# Editing a nanobody against an XRE family transcriptional regulator

The target is an XRE family transcriptional regulator from Beijerinckiaceae, or possibly one domain of it.

Target sequence: MTAEQLRAARAMLRMEQSALAAASGVSVETVKRLERMQGHLSETRVATIKALRDALEAAGVEFLGENGGGVGVRLKVRSEAVADLTRRIEALQADMTPEPSNEKPSPRKAMKQLRRARDQNELTDLKNRRATSRREASK

Starting nanobody, numbered sequentially along the chain: DVQLQESGGGLVQAGGSLRLSCAASGSISRFVILGWWRQAPGKEREFVARIFNSDNTALADSVKGRFTISIDSAENTLALQMNRLKPEDTAVYYCFAARRRSYWGQGTQVTVSS

Every structure and binding outcome described here was predicted by computation rather than measured.

## Design 1: S29→D/F31→L

The CDR1 edits S29→D/F31→L were predicted to be beneficial, and this design became the incumbent. The binder's S29 had only grazed the target's R87 and R88, while D29 made no lasting contact, and neither did position 31 before or after.

The pose moved, however. The binder's A98 came to rest against the target's A19, and its F52 left the target's A55. The benefit may have come from this reseating, but it could not be assigned to either edit alone.

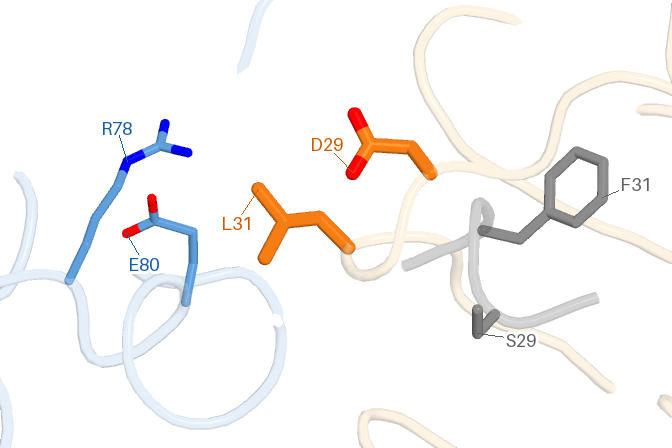
S29→D/F31→L near the target's R78 and E80, with the old binder laid onto the new pose, old side chains in gray, new ones in orange and target residues in blue. In every panel, a dashed line is a polar contact in that particular model; the description keeps to bonds found in a majority of the models.

## Design 2: R50→G/S102→F

With R50→G in CDR2 and S102→F in CDR3, predicted affinity was much lower. In the incumbent, R50 hydrogen-bonded to the backbone of the target's A23, and S102 lay against the target's A19. The variant had no reliable placement on the target. Either losing the arginine or crowding a helix with a large ring could have been responsible.

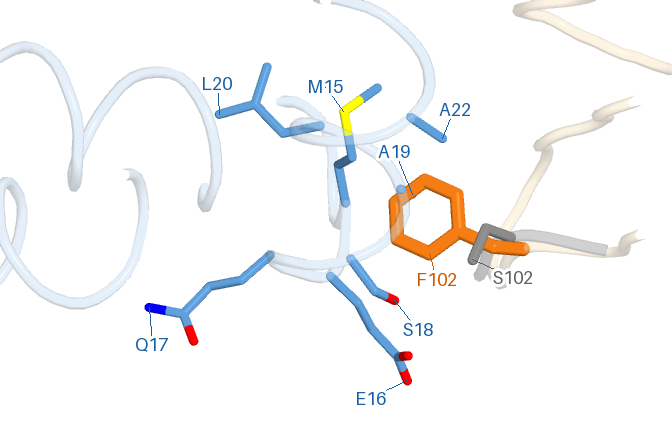
S102→F laid onto the earlier pose, near target residues M15 to L20 and A22.

## Design 3: R50→G

On its own, R50→G made the modelled interaction much weaker, again with no trustworthy pose. Glycine has no side chain to reach the backbone of the target's A23. This edit was enough to reproduce the previous result, leaving the effect of F102 unknown.

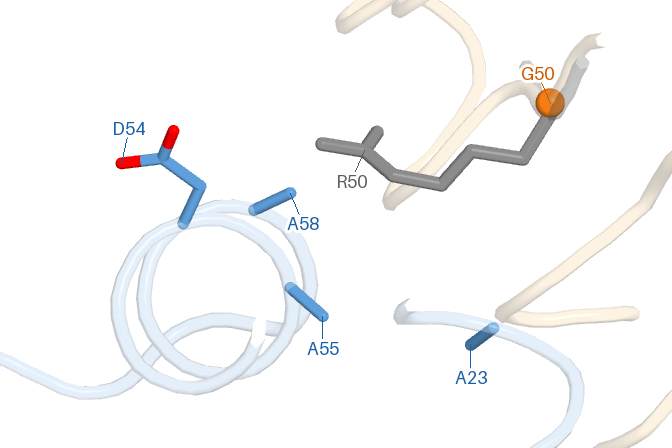
R50→G laid onto the earlier pose, with the target's A23, D54, A55 and A58.

## Design 4: A98→D

The CDR3 edit A98→D was predicted to be strongly deleterious. Alanine had fitted against the target's A19, one methyl group meeting another. In a shifted pose, D98 instead formed salt bridges with the target's R115 and R118, plus a backbone hydrogen bond to R118.

Meanwhile, the binder's R101 lost the target's E16 and its S102 lost A19. A carboxylate probably suited the small nonpolar site poorly, and the new charge pairs did not make up for leaving it.

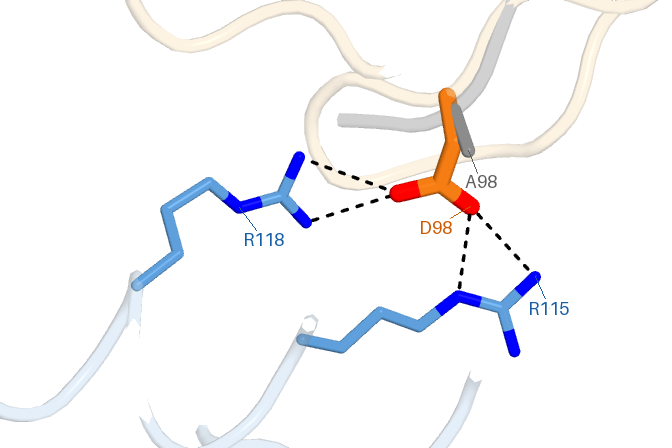
A98→D with the target's R115 and R118, the old binder laid onto the new pose.

## Design 5: R50→Y

Predicted affinity fell sharply with R50→Y in CDR2, and the complex could not be modelled with confidence. Tyrosine can donate a hydrogen bond, but its hydroxyl sits on a rigid ring, which may have been unable to mimic arginine's approach to the backbone of the target's A23.

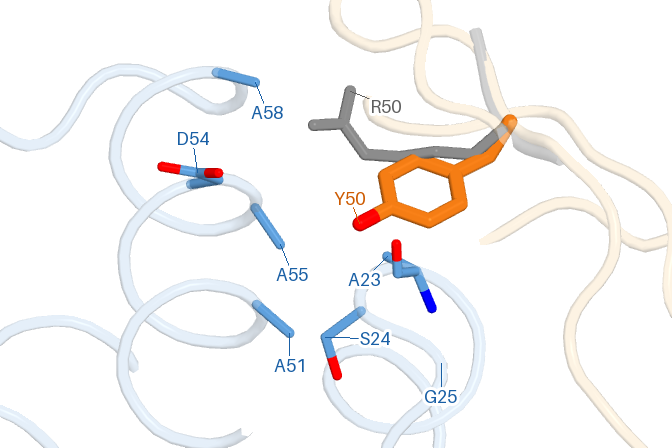
R50→Y laid onto the earlier pose, near the target's A23, S24, G25, A51, D54, A55 and A58.

## Design 6: F96→L

F96→L, at the base of CDR3, left the modelled interaction far weaker. Phenylalanine had covered the target's A22 and A23, whereas leucine reached only A22. Alanines offer a shallow surface, so the binder must supply most of the bulk. The broad ring seems to have done that better than a smaller, branched side chain.

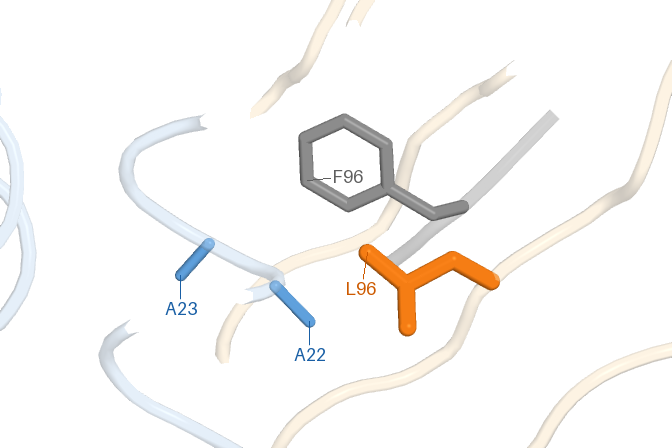
F96→L beside the target's A22 and A23.

## Design 7: N53→T

N53→T in CDR2 was predicted to be neutral, so the incumbent stayed. Asparagine had brushed the target's A83, and threonine had no persistent partner. In this pose, there was apparently little to lose.

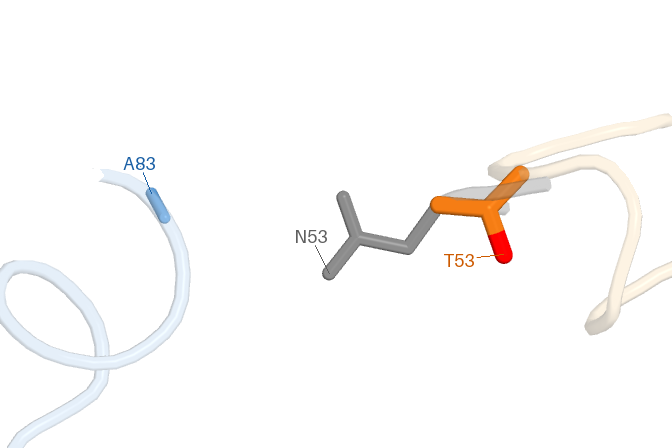
N53→T near the target's A83.

## Design 8: R50→A

For R50→A, predicted affinity was far below the incumbent's, and no dependable pose emerged. A methyl group cannot hydrogen-bond to the backbone of the target's A23. Since alanine fared like glycine, the earlier loss was unlikely to be just a matter of glycine's flexibility.

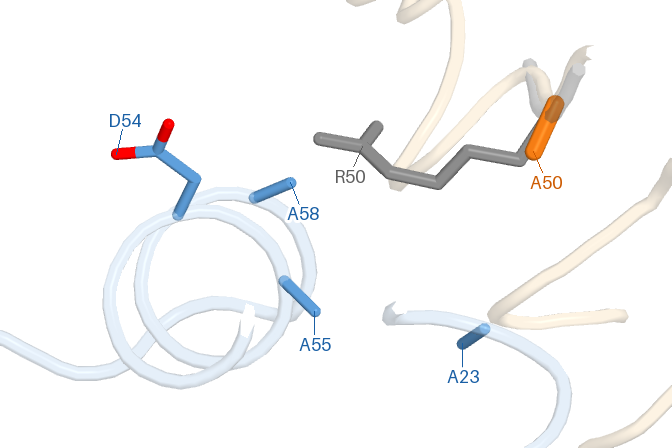
R50→A laid onto the earlier pose, with the target's A23, D54, A55 and A58.

## Design 9: R101→P

The modelled interaction became much weaker with R101→P in CDR3. Arginine had lain against the target's E16, which proline only skimmed. The pose shifted, and the binder's neighboring R100 lost its backbone-to-backbone hydrogen bond with E16.

Proline restricts the shape of a loop, so it may have pulled this stretch out of alignment as well as removing a positive charge near the glutamate.

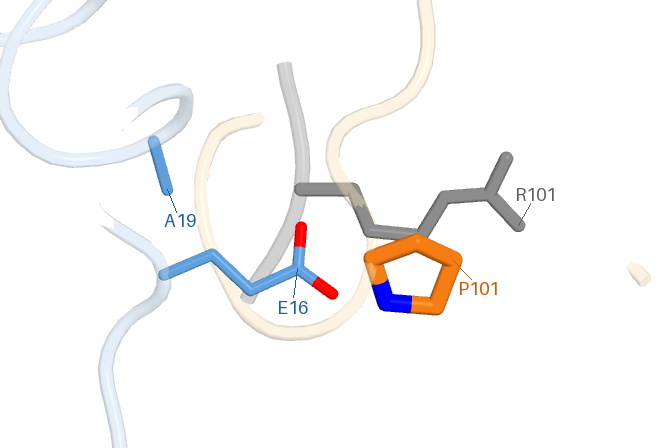
R101→P beside the target's E16 and A19.

## Design 10: I33→V/F96→Y

Together, I33→V in CDR1 and F96→Y in CDR3 were predicted to be highly deleterious. Valine kept isoleucine's contact with the target's A23. Tyrosine still covered the target's A22 and A23 and added a hydrogen bond to the A22 backbone. As the pose shifted, the binder's F52 also regained the target's A55.

These contacts did not explain the loss, and neither edit could be singled out.

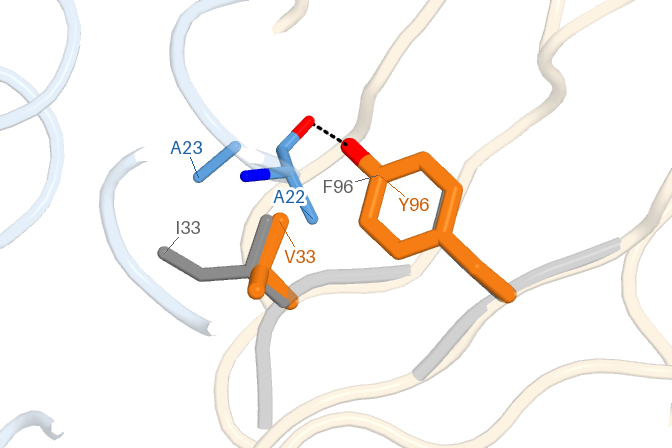
I33→V/F96→Y with the target's A22 and A23, the old binder laid onto the new pose.

## Design 11: L31→W/R50→F

Combining L31→W in CDR1 with R50→F in CDR2 gave much lower predicted affinity. The variant had no credible pose. L31 had not been holding the target, whereas phenylalanine could not replace R50's hydrogen bond to the target's A23. The other results at position 50 made that edit the likelier cause, though tryptophan was not tested separately.

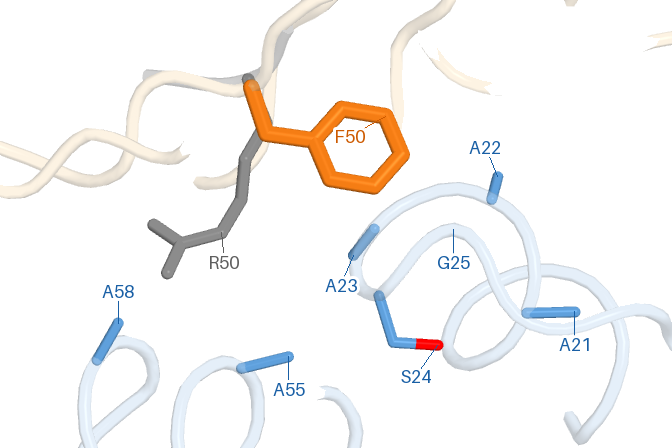
R50→F laid onto the earlier pose, near target residues A21 to G25, A55 and A58.

## Design 12: R50→K

R50→K weakened the modelled interaction greatly. Lysine kept both the positive charge and the hydrogen bond to the backbone of the target's A23, but the pose moved.

Charge and that bond were evidently not sufficient. Arginine's longer reach and flat guanidinium group may have set the binder's position in a way that none of the replacements could, although the contacts alone did not show this.

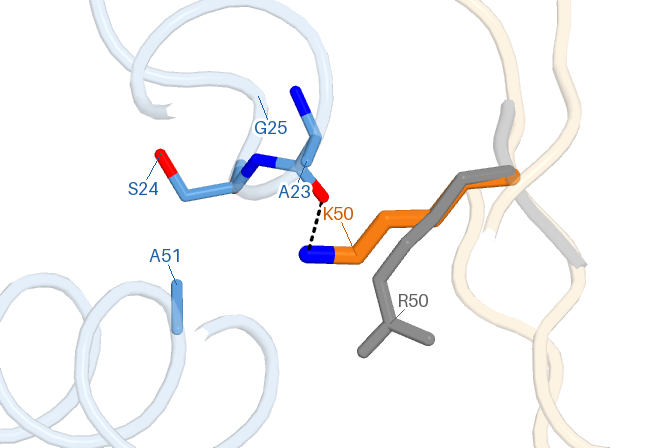
R50→K with the target's A23, S24, G25 and A51, the old binder laid onto the new pose.

## Design 13: R99→M

Predicted affinity was essentially unchanged by R99→M in CDR3, and the edit was not kept. The pose shifted, but both side chains made only glancing contact with the target's M15 and A19. This arginine's charge appeared to contribute little.

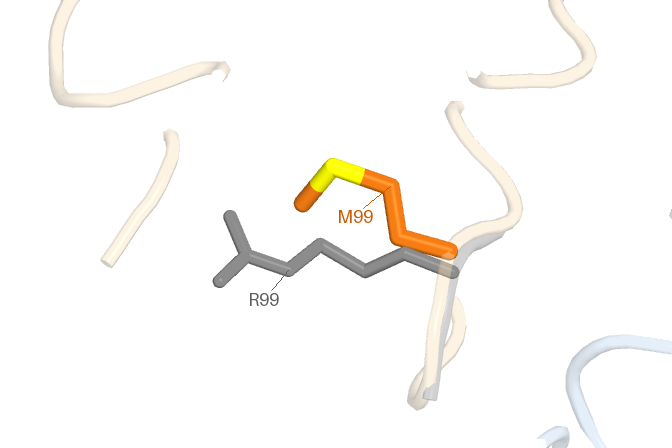
R99→M, with no target residue close enough to be drawn.

## Design 14: S102→T

The CDR3 edit S102→T was predicted to be neutral and left the incumbent in place. Serine had rested on the target's A19. In an altered pose, threonine hydrogen-bonded to the backbone of the target's S18 and A19. Such bonds replace bonds to water, which may be why they brought no net gain.

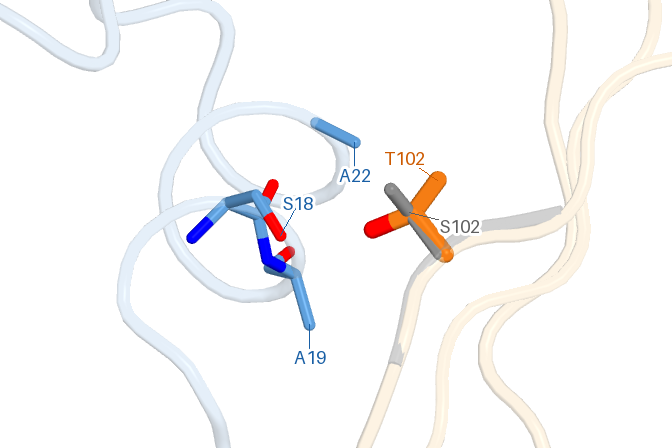
S102→T with the target's S18, A19 and A22, the old binder laid onto the new pose.

## Design 15: F52→I

With F52→I in CDR2, the modelled interaction got stronger, making this the new incumbent. Phenylalanine had contacted the target's A58 and A59, while isoleucine settled on A55 and A58 of the same helix.

The binder's N53 gained a hydrogen bond to the backbone of the target's A58, and its I33 reached the target's M15, although its S102 loosened from A19. The more compact side chain probably let CDR2 sit closer to the helix.

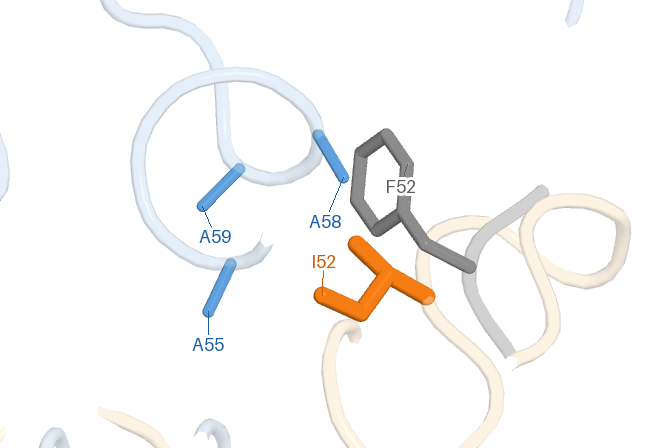
F52→I beside the target's A55, A58 and A59.

## Design 16: S102→V

Predicted affinity was higher with S102→V in CDR3, and this design replaced the incumbent. Serine had by then been only loosely touching the target's S18, A19 and A22, and valine packed against all of them.

Valine resembles threonine in shape, with a methyl in place of the hydroxyl. Nonpolar contact therefore seemed to suit this helix face better than hydrogen bonding, though threonine had been tested before F52→I.

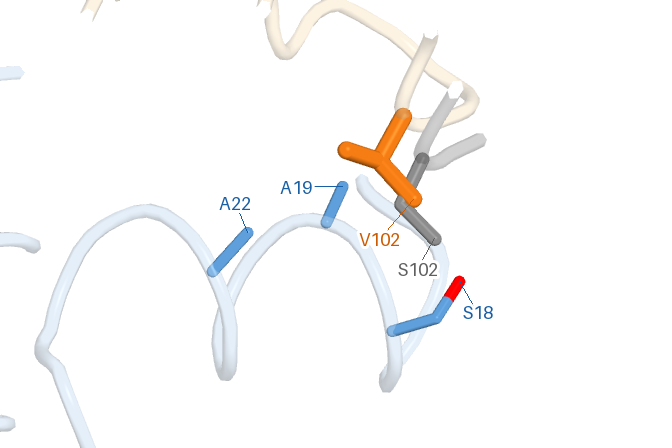
S102→V beside the target's S18, A19 and A22.

## Design 17: N56→T/A58→L

The binder's CDR2 edits N56→T/A58→L were predicted to be deleterious and were dropped. N56 had lain against the target's A58, a contact threonine did not keep. The binder's own position 58, previously free, now grazed the target's S24 and A51.

In the shifted pose, the contacts of the binder's I33, I52 and N53 with the target's M15, A55 and A58 backbone, respectively, were lost. The binder's R100 also pressed against the target's R14, bringing like charges together. Either edit might have undone the fit gained with I52.

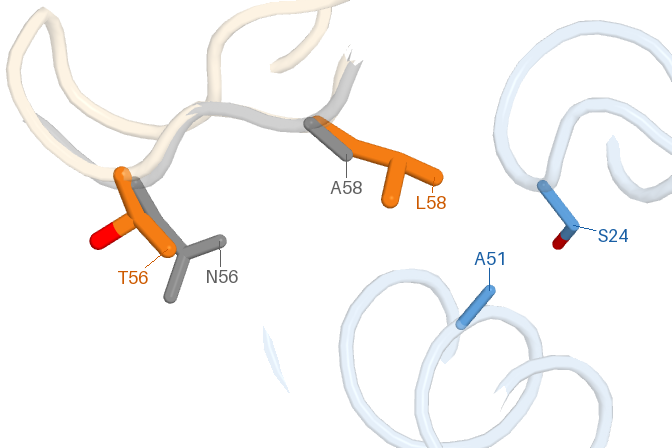
N56→T/A58→L with the target's S24 and A51, the old binder laid onto the new pose.

## Design 18: R30→W/N56→S

R30→W in CDR1 and N56→S in CDR2 left the modelled interaction about as strong as before, and neither was carried forward. Position 30 had no stable target contact with either side chain. Serine touched the target's A58 more lightly than asparagine had, while the binder's I52 picked up the target's A59. These small changes may have balanced out.

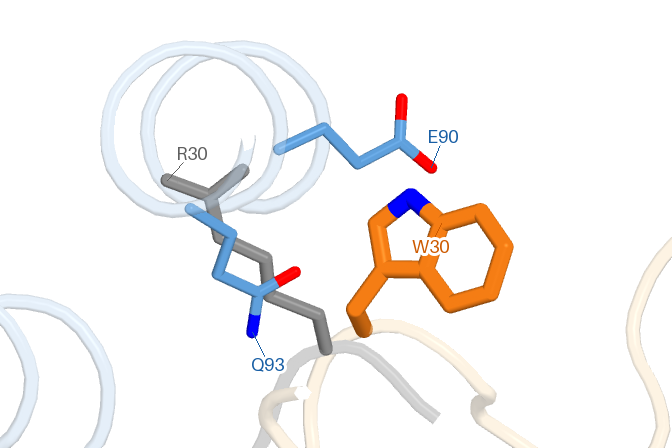
R30→W near the target's E90 and Q93, the old binder laid onto the new pose.

## What this target wants from a binder

The best design was design 16, carrying S29→D/F31→L/F52→I/S102→V. Its predicted affinity was much higher than that of the starting nanobody, and its interface was modelled with confidence.

Final sequence: DVQLQESGGGLVQAGGSLRLSCAASGSIDRLVILGWWRQAPGKEREFVARIINSDNTALADSVKGRFTISIDSAENTLALQMNRLKPEDTAVYYCFAARRRVYWGQGTQVTVSS

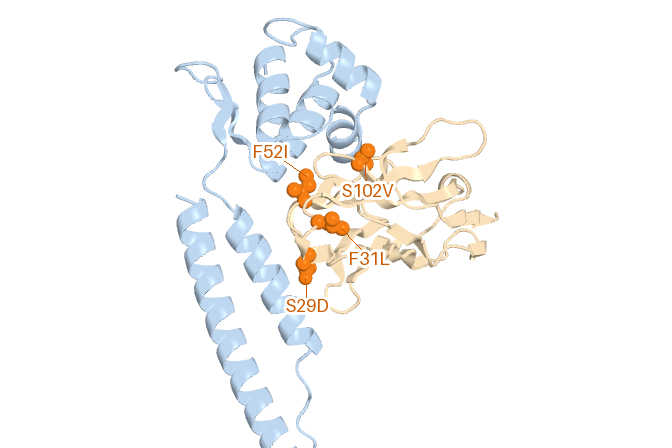
The final complex, with the target in pale blue, the binder in pale orange and the side chains that differ from the start as orange spheres.

The predictions favored closely fitted nonpolar side chains over the target's alanine-rich helix from S18 to A23. On the binder, that meant a small A98 against A19, a branched V102 across S18, A19 and A22, and the ring of F96 over A22 and A23. The binder's I33 covered the target's M15 and A23. Its framework residues W37, F47 and W104, never edited, contacted the target around A22 and G25. At the target's other helix, the binder's position 52 did better with isoleucine than phenylalanine against A55 and A58, with N56 packing alongside.

Polar anchors mostly engaged the target's backbone. The binder's R50 bonded to A23, and no tested substitute was tolerated, even lysine. Its W37 bonded to A22 and its N53 to A58. Its R100 held the target's E16 through both a backbone hydrogen bond and a salt bridge, supported by R101.

The predictions argued against replacing the binder's R50, shrinking F96, or putting an acid at 98 or a proline at 101. The pairs I33→V/F96→Y and N56→T/A58→L were also disfavored, while the binder's positions 30 and 99 appeared tolerant. Added hydrogen bonds and salt bridges did not by themselves raise predicted affinity, and the clearest single-edit gains came from better nonpolar fit.